# Mutating a nanobody against a Bacillales SmpA/OmlA domain-containing lipoprotein

Target sequence: MKAWVKLLFTLVLVFSLTACDKAFDGEKWSENPEERGSMMGSLQKKHELKGMTEDEIVELLGEPSSKQEEEEERQFVYYLGRASLGVDDSLLRLYFSEDGIVESYRITND

Starting nanobody, numbered sequentially along the chain: QVQLVESGGGLVQVGGSLRLSCVVSGSVRSIDFMGWYRQAPGKRREMVADIIGRHFILYAGSVKGRFTISRDNAKKTSYLQMNNVKPEDTGVYYCRLLGPRDYWGQGTQVTVSS

The two are predicted to dock like this:
Amino acid sequence: MKAWVKLLFTLVLVFSLTACDKAFDGEKWSENPEERGSMMGSLQKKHELKGMTEDEIVELLGEPSSKQEEEEERQFVYYLGRASLGVDDSLLRLYFSEDGIVESYRITND
Amino acid sequence: QVQLVESGGGLVQVGGSLRLSCVVSGSVRSIDFMGWYRQAPGKRREMVADIIGRHFILYAGSVKGRFTISRDNAKKTSYLQMNNVKPEDTGVYYCRLLGPRDYWGQGTQVTVSS
Repeated sequence: MKAWVKLLFTLVLVFSLTACDKAFDGEKWSENPEERGSMMGSLQKKHELKGMTEDEIVELLGEPSSKQEEEEERQFVYYLGRASLGVDDSLLRLYFSEDGIVESYRITND
Repeated sequence: QVQLVESGGGLVQVGGSLRLSCVVSGSVRSIDFMGWYRQAPGKRREMVADIIGRHFILYAGSVKGRFTISRDNAKKTSYLQMNNVKPEDTGVYYCRLLGPRDYWGQGTQVTVSS
């Protein structure tokens, strides 16, 4: 009994310590660009970004850090900040189809 | 009220150089996210260079190595140094500031002639 309870407490503690993703919050996203990377896990769980229009993305995430258009496709780029633990700057890149909906997206380190 | 005023546009010969400036006036939270966009007649406005974050810069492939964006926080000013200009660089150049929403200047015409 005590060993079982001790195991459950250890599992809960470990999950609490390793579950470091911040909840997505549009205001914090807008106000704290350096912390956006920490909200990406929550953002992806709460919202299906694929299929959203440019206007829906702007409504959700605000204006993008950069709007790029090359001969292949249009993209919105959101600066995600420097990831903790020494990784480079992170970017969220949303790629739009010719119909103006998010066709795919990825996080890149640049 | 936030205002962006571009200057420095004009006529420049192919292979020449031109420096654009954009002064931000009014109450702004920061100028961390400033950029330059351009529009040729009949085309969509396209990104030229964006400062995204404190030190991260994106350039359009067509201008990389030729154009340099910079920022002077004390003067609330962004600069676009255009070197080795080409005819396809002709257009109206717009300054952008990303705050709670996008802020845009009125544009300054750049015309590249042979």

All structures and binding outcomes here are computed predictions, not measurements.

## Candidate 1

Does R29→K + I52→H reduce binding to the target? Yes, it is predicted to reduce it sharply.

In the starting binder, R29 in CDR1 has no lasting target contact, while I52 in CDR2 rests against target S65. The variant cannot be placed reliably on the target. Polar histidine may be a poor substitute for isoleucine here, but the two mutations are not tested separately.

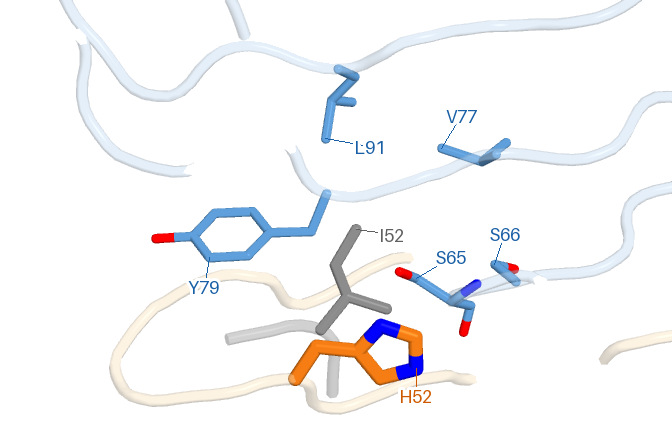
I52→H overlaid on the parent's pose near target S65, S66, V77, Y79 and L91, with the old side chain gray, the new one orange and target residues blue. Here and below, any dashes link polar atoms that lie close in one sampled model; the text counts only contacts that most of the models share.

## Candidate 2

Would dropping R54→Q from the panel mean missing a better binder? No, predicted binding declines.

Binder R54, in CDR2, only grazes target E34. Glutamine removes its positive charge, and the position gains a backbone hydrogen bond to target D89. These contacts do not explain the decline.

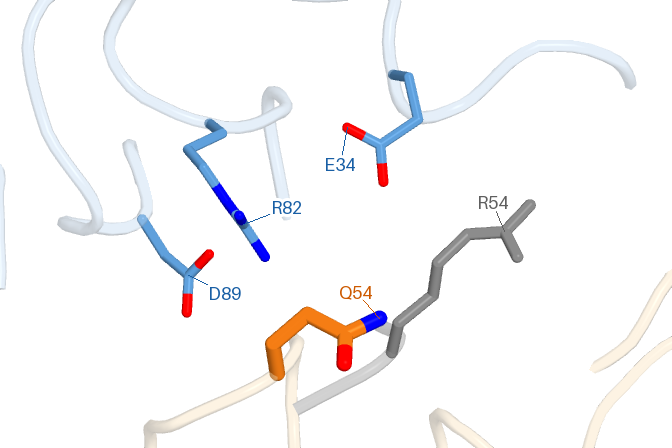
R54→Q with target E34, R82 and D89.

## Candidate 3

Is D102→H expected to keep, gain or lose binding? It is likely to keep it.

In CDR3, binder D102 forms a salt bridge with target K67 but also presses against the like-charged target E63. Histidine keeps neither contact, so attraction and repulsion may cancel, although a shift in pose complicates that reading. The starting design remains the parent sequence.

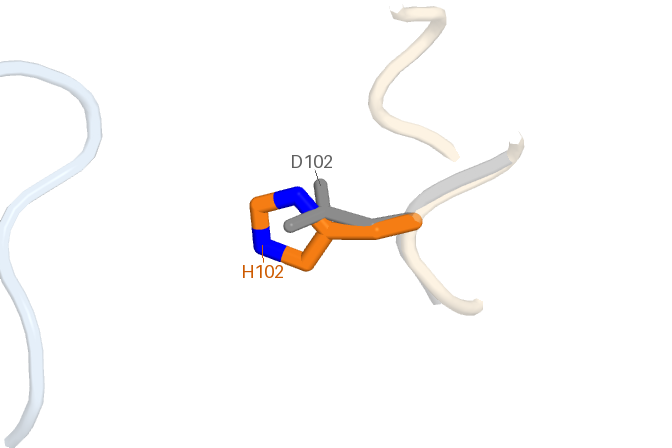
D102→H with the old binder overlaid on the new pose and no target residue near enough to draw.

## Candidate 4

Will L58→T + L98→F let the binder engage the target more strongly? No, the prediction is for much weaker engagement.

Binder L58 in CDR2 lies against target V77, and binder L98 in CDR3 against target E63. One leucine becomes smaller and polar, the other bulkier. The variant has no dependable pose, so the contacts cannot show which change is responsible.

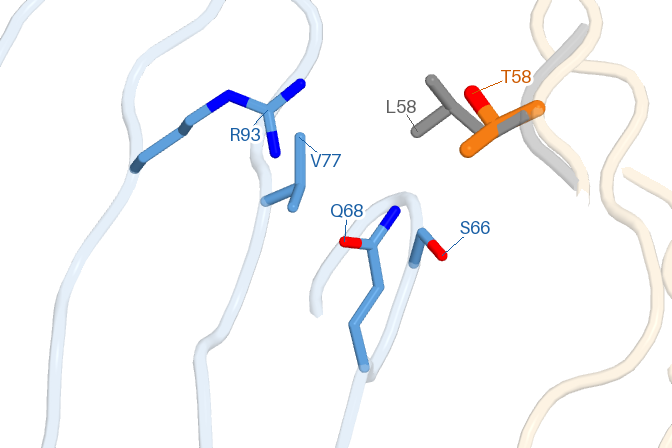
L58→T overlaid on the parent's pose near target S66, Q68, V77 and R93.

## Candidate 5

Does F33→S enhance binding to the target? Yes, it enhances predicted binding.

The binder's CDR1 phenylalanine lies against target P33 and Y79. Serine instead touches target S65 and hydrogen-bonds to its backbone. Neighbouring binder D32 gains a salt bridge with target R36 and a hydrogen bond to target S65, while binder Y37 loses its bond to the target K67 backbone. The smaller side chain probably lets the loop settle against these polar partners. This variant becomes the parent sequence.

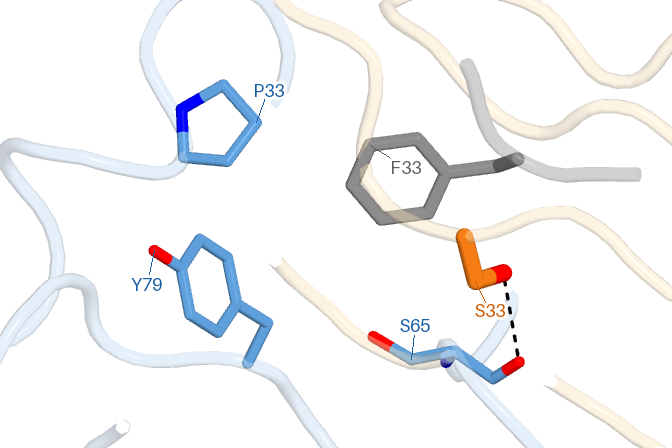
F33→S with target P33, S65 and Y79.

## Candidate 6

Would I52→Y + G99→T hurt the binder's grip? Yes, it is predicted to weaken it.

Binder I52 now nestles among target S65, S66, V77 and Y79. Tyrosine keeps those contacts, reaches target L91 and hydrogen-bonds to target S66, but binder D50 loses its packing on that serine. In CDR3, threonine gives up glycine's glancing contact with target S30. Either the ring's bulk or lost loop flexibility could be the cost.

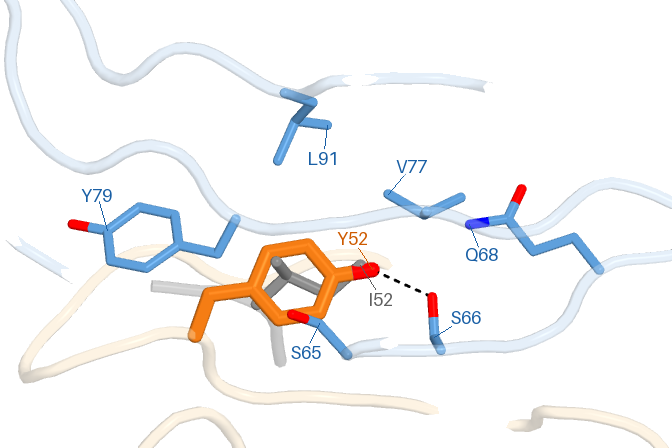
I52→Y with target S65, S66, Q68, V77, Y79 and L91.

## Candidate 7

Does G53→F + Y59→L reduce binding? Yes, in the model it does.

Both positions are in CDR2. Binder G53 just brushes target Y79 and D89, whereas phenylalanine lies against target E34 and Y79. Leucine loses tyrosine's faint contact with target Q68. Binder S30 and P100 also come away from target P33 and E31, respectively, so the added ring may unsettle the other loops, though its effect is not isolated.

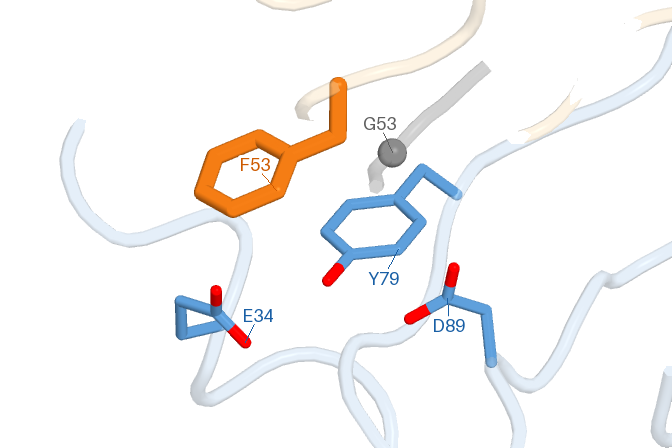
G53→F with target E34, Y79 and D89.

## Candidate 8

Would leaving out S30→N + Y59→K mean missing a better binder? Yes, keep it; it is predicted to bind better.

In CDR1, asparagine preserves serine's hydrogen bond to the target E31 backbone but loses contact with target P33. Binder K59 forms a backbone hydrogen bond to target Q68, which tyrosine hardly reaches. Binder L58 settles onto target S66 and K67, and binder R96 trades bonds to the target P64 and S65 backbone for a salt bridge with target E63. The gain may come from this wider rearrangement. Both mutations enter the parent sequence.

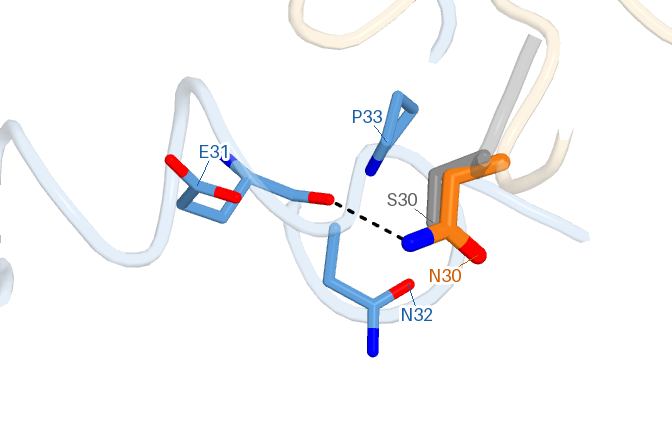
S30→N with target E31, N32 and P33.

## Candidate 9

Should R54→S + P100→E keep, gain or lose binding? It is likely to lose binding.

Binder R54 now has a salt bridge with target E34 and a backbone hydrogen bond to target D89, but sits near the positive target R82. Serine sheds both charge interactions and adds a side-chain bond to target D89. In CDR3, proline rests on target E31, while glutamate makes no stable contact, perhaps because the two acids repel. The pair leaves open which mutation is costly.

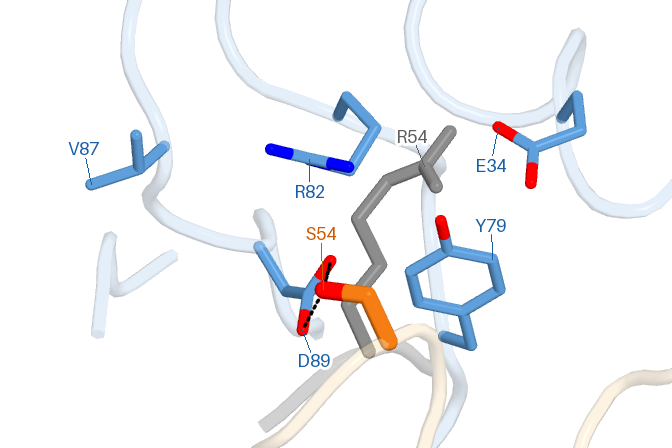
R54→S with target E34, Y79, R82, V87 and D89.

## Candidate 10

Will I52→T + L58→Q strengthen engagement? No, modelled binding is far weaker.

Threonine at binder position 52 keeps target S65 and Y79 but loses S66 and V77. Glutamine replaces binder L58's packing along target S66, K67 and Q68 with a hydrogen bond to S66. Two hydrophobic CDR2 side chains turn polar together, and the new bond probably cannot repay the lost packing.

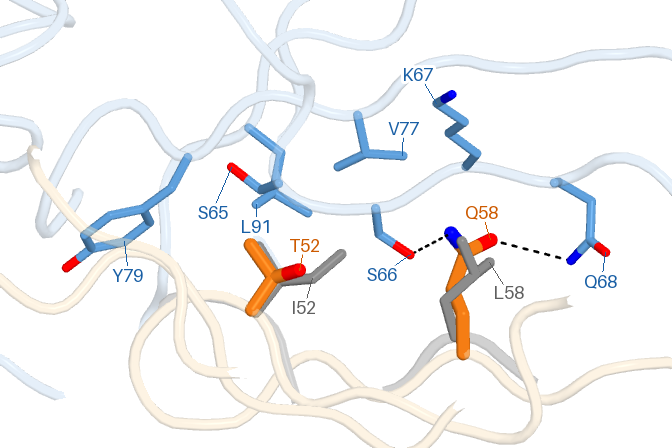
I52→T and L58→Q with target S65, S66, K67, Q68, V77, Y79 and L91.

## Candidate 11

Does S33→T + L58→Y enhance binding? No, predicted binding is essentially unaltered.

Threonine at binder position 33 still touches target S65 but loses serine's hydrogen bond to its backbone. Tyrosine at 58 leaves target S66 and K67, keeps Q68, reaches L91 and R93, and hydrogen-bonds to R93. Gains and losses may balance, and the parent sequence stays as it is.

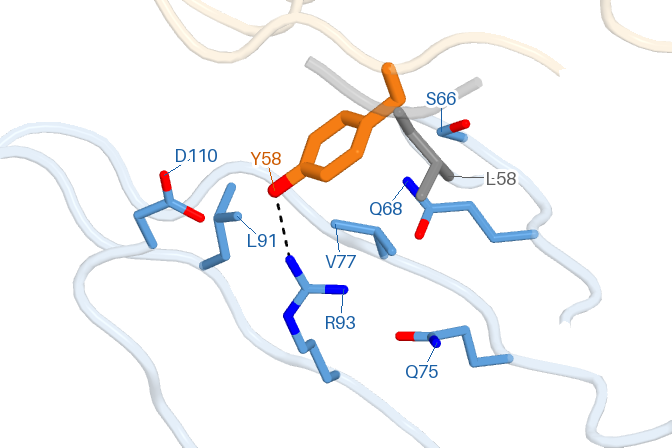
L58→Y with target S66, Q68, Q75, V77, L91, R93 and D110.

## Candidate 12

Would N30→H + D50→N hurt the binder's grip? Yes, binding is expected to weaken.

Histidine at binder position 30 lies against target N32 and P33 but gives up the hydrogen bond to the target E31 backbone. In CDR2, asparagine keeps D50's hydrogen bond and packing with target S66, without the charge. Binder L58 also slips off target S66 and K67. The lost CDR1 bond is a plausible cause, but neutralising D50 could matter too.

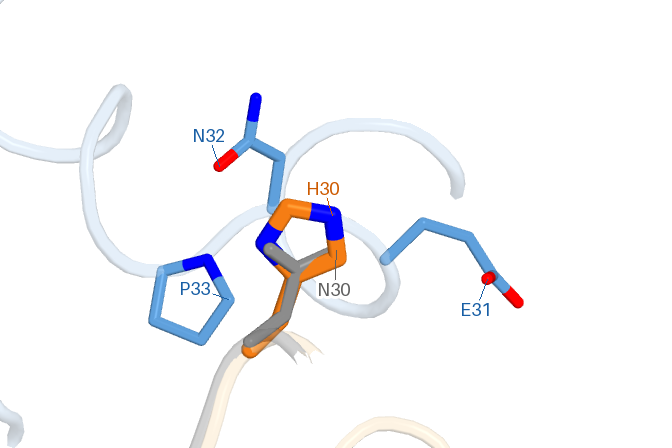
N30→H with target E31, N32 and P33.

## Candidate 13

Does R54→D + P100→T reduce binding? Yes, predicted binding falls.

Reversing the charge at binder position 54 creates a salt bridge with target R82 but turns target E34 into a like-charged neighbour. Binder positions 54 and 55 both lose backbone bonds to target D89, which may be the more important change. Threonine at 100 still touches target E31, though it lacks proline's rigidity.

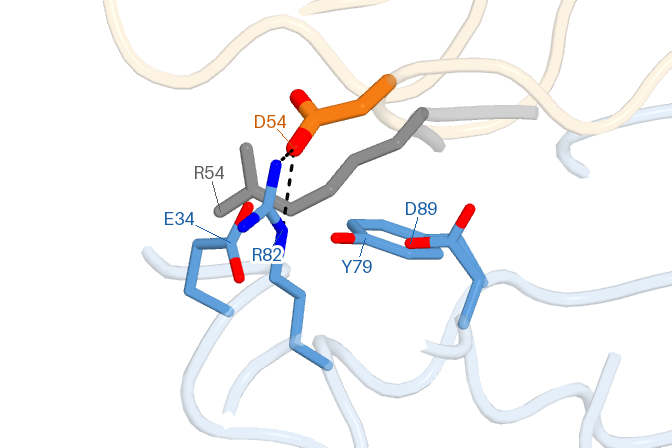
R54→D with target E34, Y79, R82 and D89.

## Candidate 14

Would skipping R54→S + F56→T mean missing a better binder? Yes, its computed binding is better.

Binder S54 again exchanges arginine's charge interactions for a side-chain bond to target D89, keeping the backbone bond. Also in CDR2, binder F56 lies against target L91, R93 and D110. Threonine lets go of R93, keeps the other two, and bonds to target D89 through both backbone and side chain. Binder H55 gains a bond to the target D110 backbone.

Two small hydroxyl side chains appear well suited to surrounding this carboxylate. Since R54→S also occurs in the weaker candidate 9, its companion mutation evidently matters. Both mutations join the parent sequence.

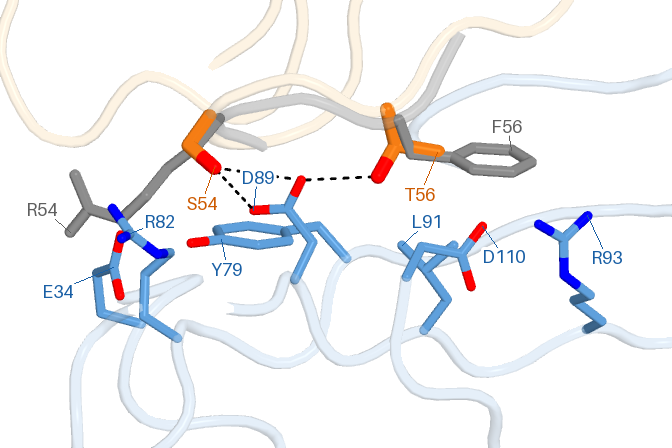
R54→S and F56→T with target E34, Y79, R82, D89, L91, R93 and D110.

## Candidate 15

Is P100→K expected to keep, gain or lose binding? It is likely to lose binding.

Lysine keeps proline's contact with target E31 and adds a salt bridge to it. However, binder R96 loses its bridge to target E63, and framework R44 comes near the like-charged target R74. Proline may help hold CDR3 in shape, which would fit the declines seen when glutamate or threonine replaces it in paired mutations.

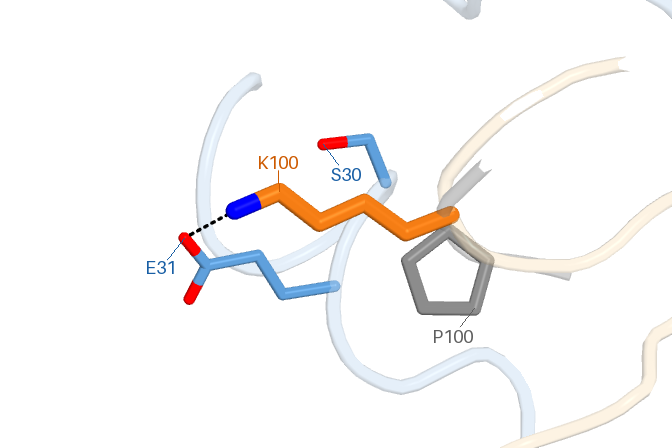
P100→K with target S30 and E31.

## Candidate 16

Will D50→T + R96→N let the binder engage more strongly? No, it is predicted to bind far less strongly.

Threonine preserves binder D50's hydrogen bond and packing with target S66. In CDR3, the shorter, neutral asparagine loses R96's salt bridge with target E63 and finds no other partner. That bridge is the likelier cause, although the charge at position 50 disappears as well.

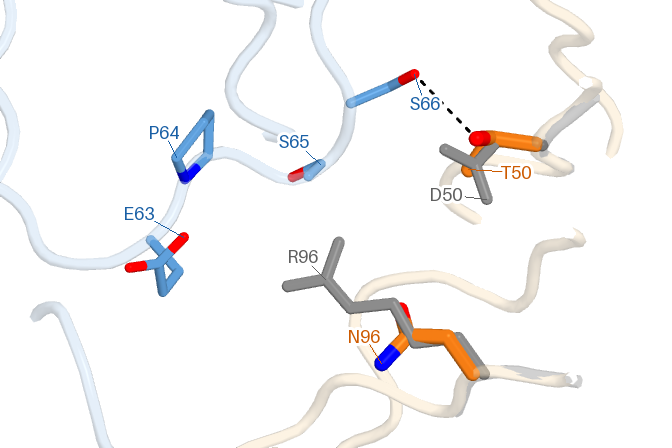
D50→T and R96→N with target E63, P64, S65 and S66.

## What this target wants from a binder

The best design is candidate 14, carrying S30→N + F33→S + R54→S + F56→T + Y59→K. It is predicted to bind far better than the starting nanobody, with a confidently modelled interface.

Final sequence: QVQLVESGGGLVQVGGSLRLSCVVSGSVRNIDSMGWYRQAPGKRREMVADIIGSHTILKAGSVKGRFTISRDNAKKTSYLQMNNVKPEDTGVYYCRLLGPRDYWGQGTQVTVSS

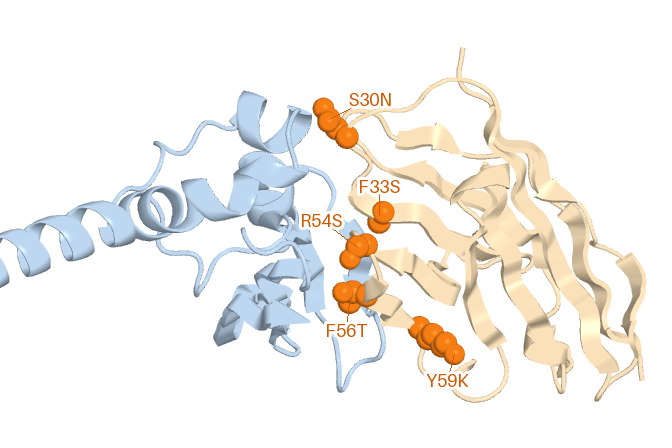
The final complex, with the target pale blue, the binder pale orange and side chains that differ from the start as orange spheres.

The predictions favor small polar side chains at the target's hydrogen-bonding sites. In CDR1, binder S33 bonds to the target S65 backbone, N30 bonds to the target E31 backbone, and D32 pairs with target R36. In CDR2, binder S54 and T56 surround target D89, and D50 bonds to target S66. Only the gain from serine at 33 is established by a single mutation in these models.

They also favor hydrophobic packing from binder I52 against target S65, S66, V77 and Y79, and from binder L58 along target S66 to Q68, where K59 adds a backbone bond. Binder R96 and R44 supply positive charges for target E63 and E69, and proline is preferred at binder position 100.

The models argue against phenylalanine at binder position 33 and lysine at 100. More tentatively, because the evidence comes from pairs, they disfavor replacing I52, putting threonine or glutamine at 58, adding bulk at 53, placing an acid at 54 or removing R96. An extra contact does not guarantee better predicted binding, especially when established contacts are lost elsewhere.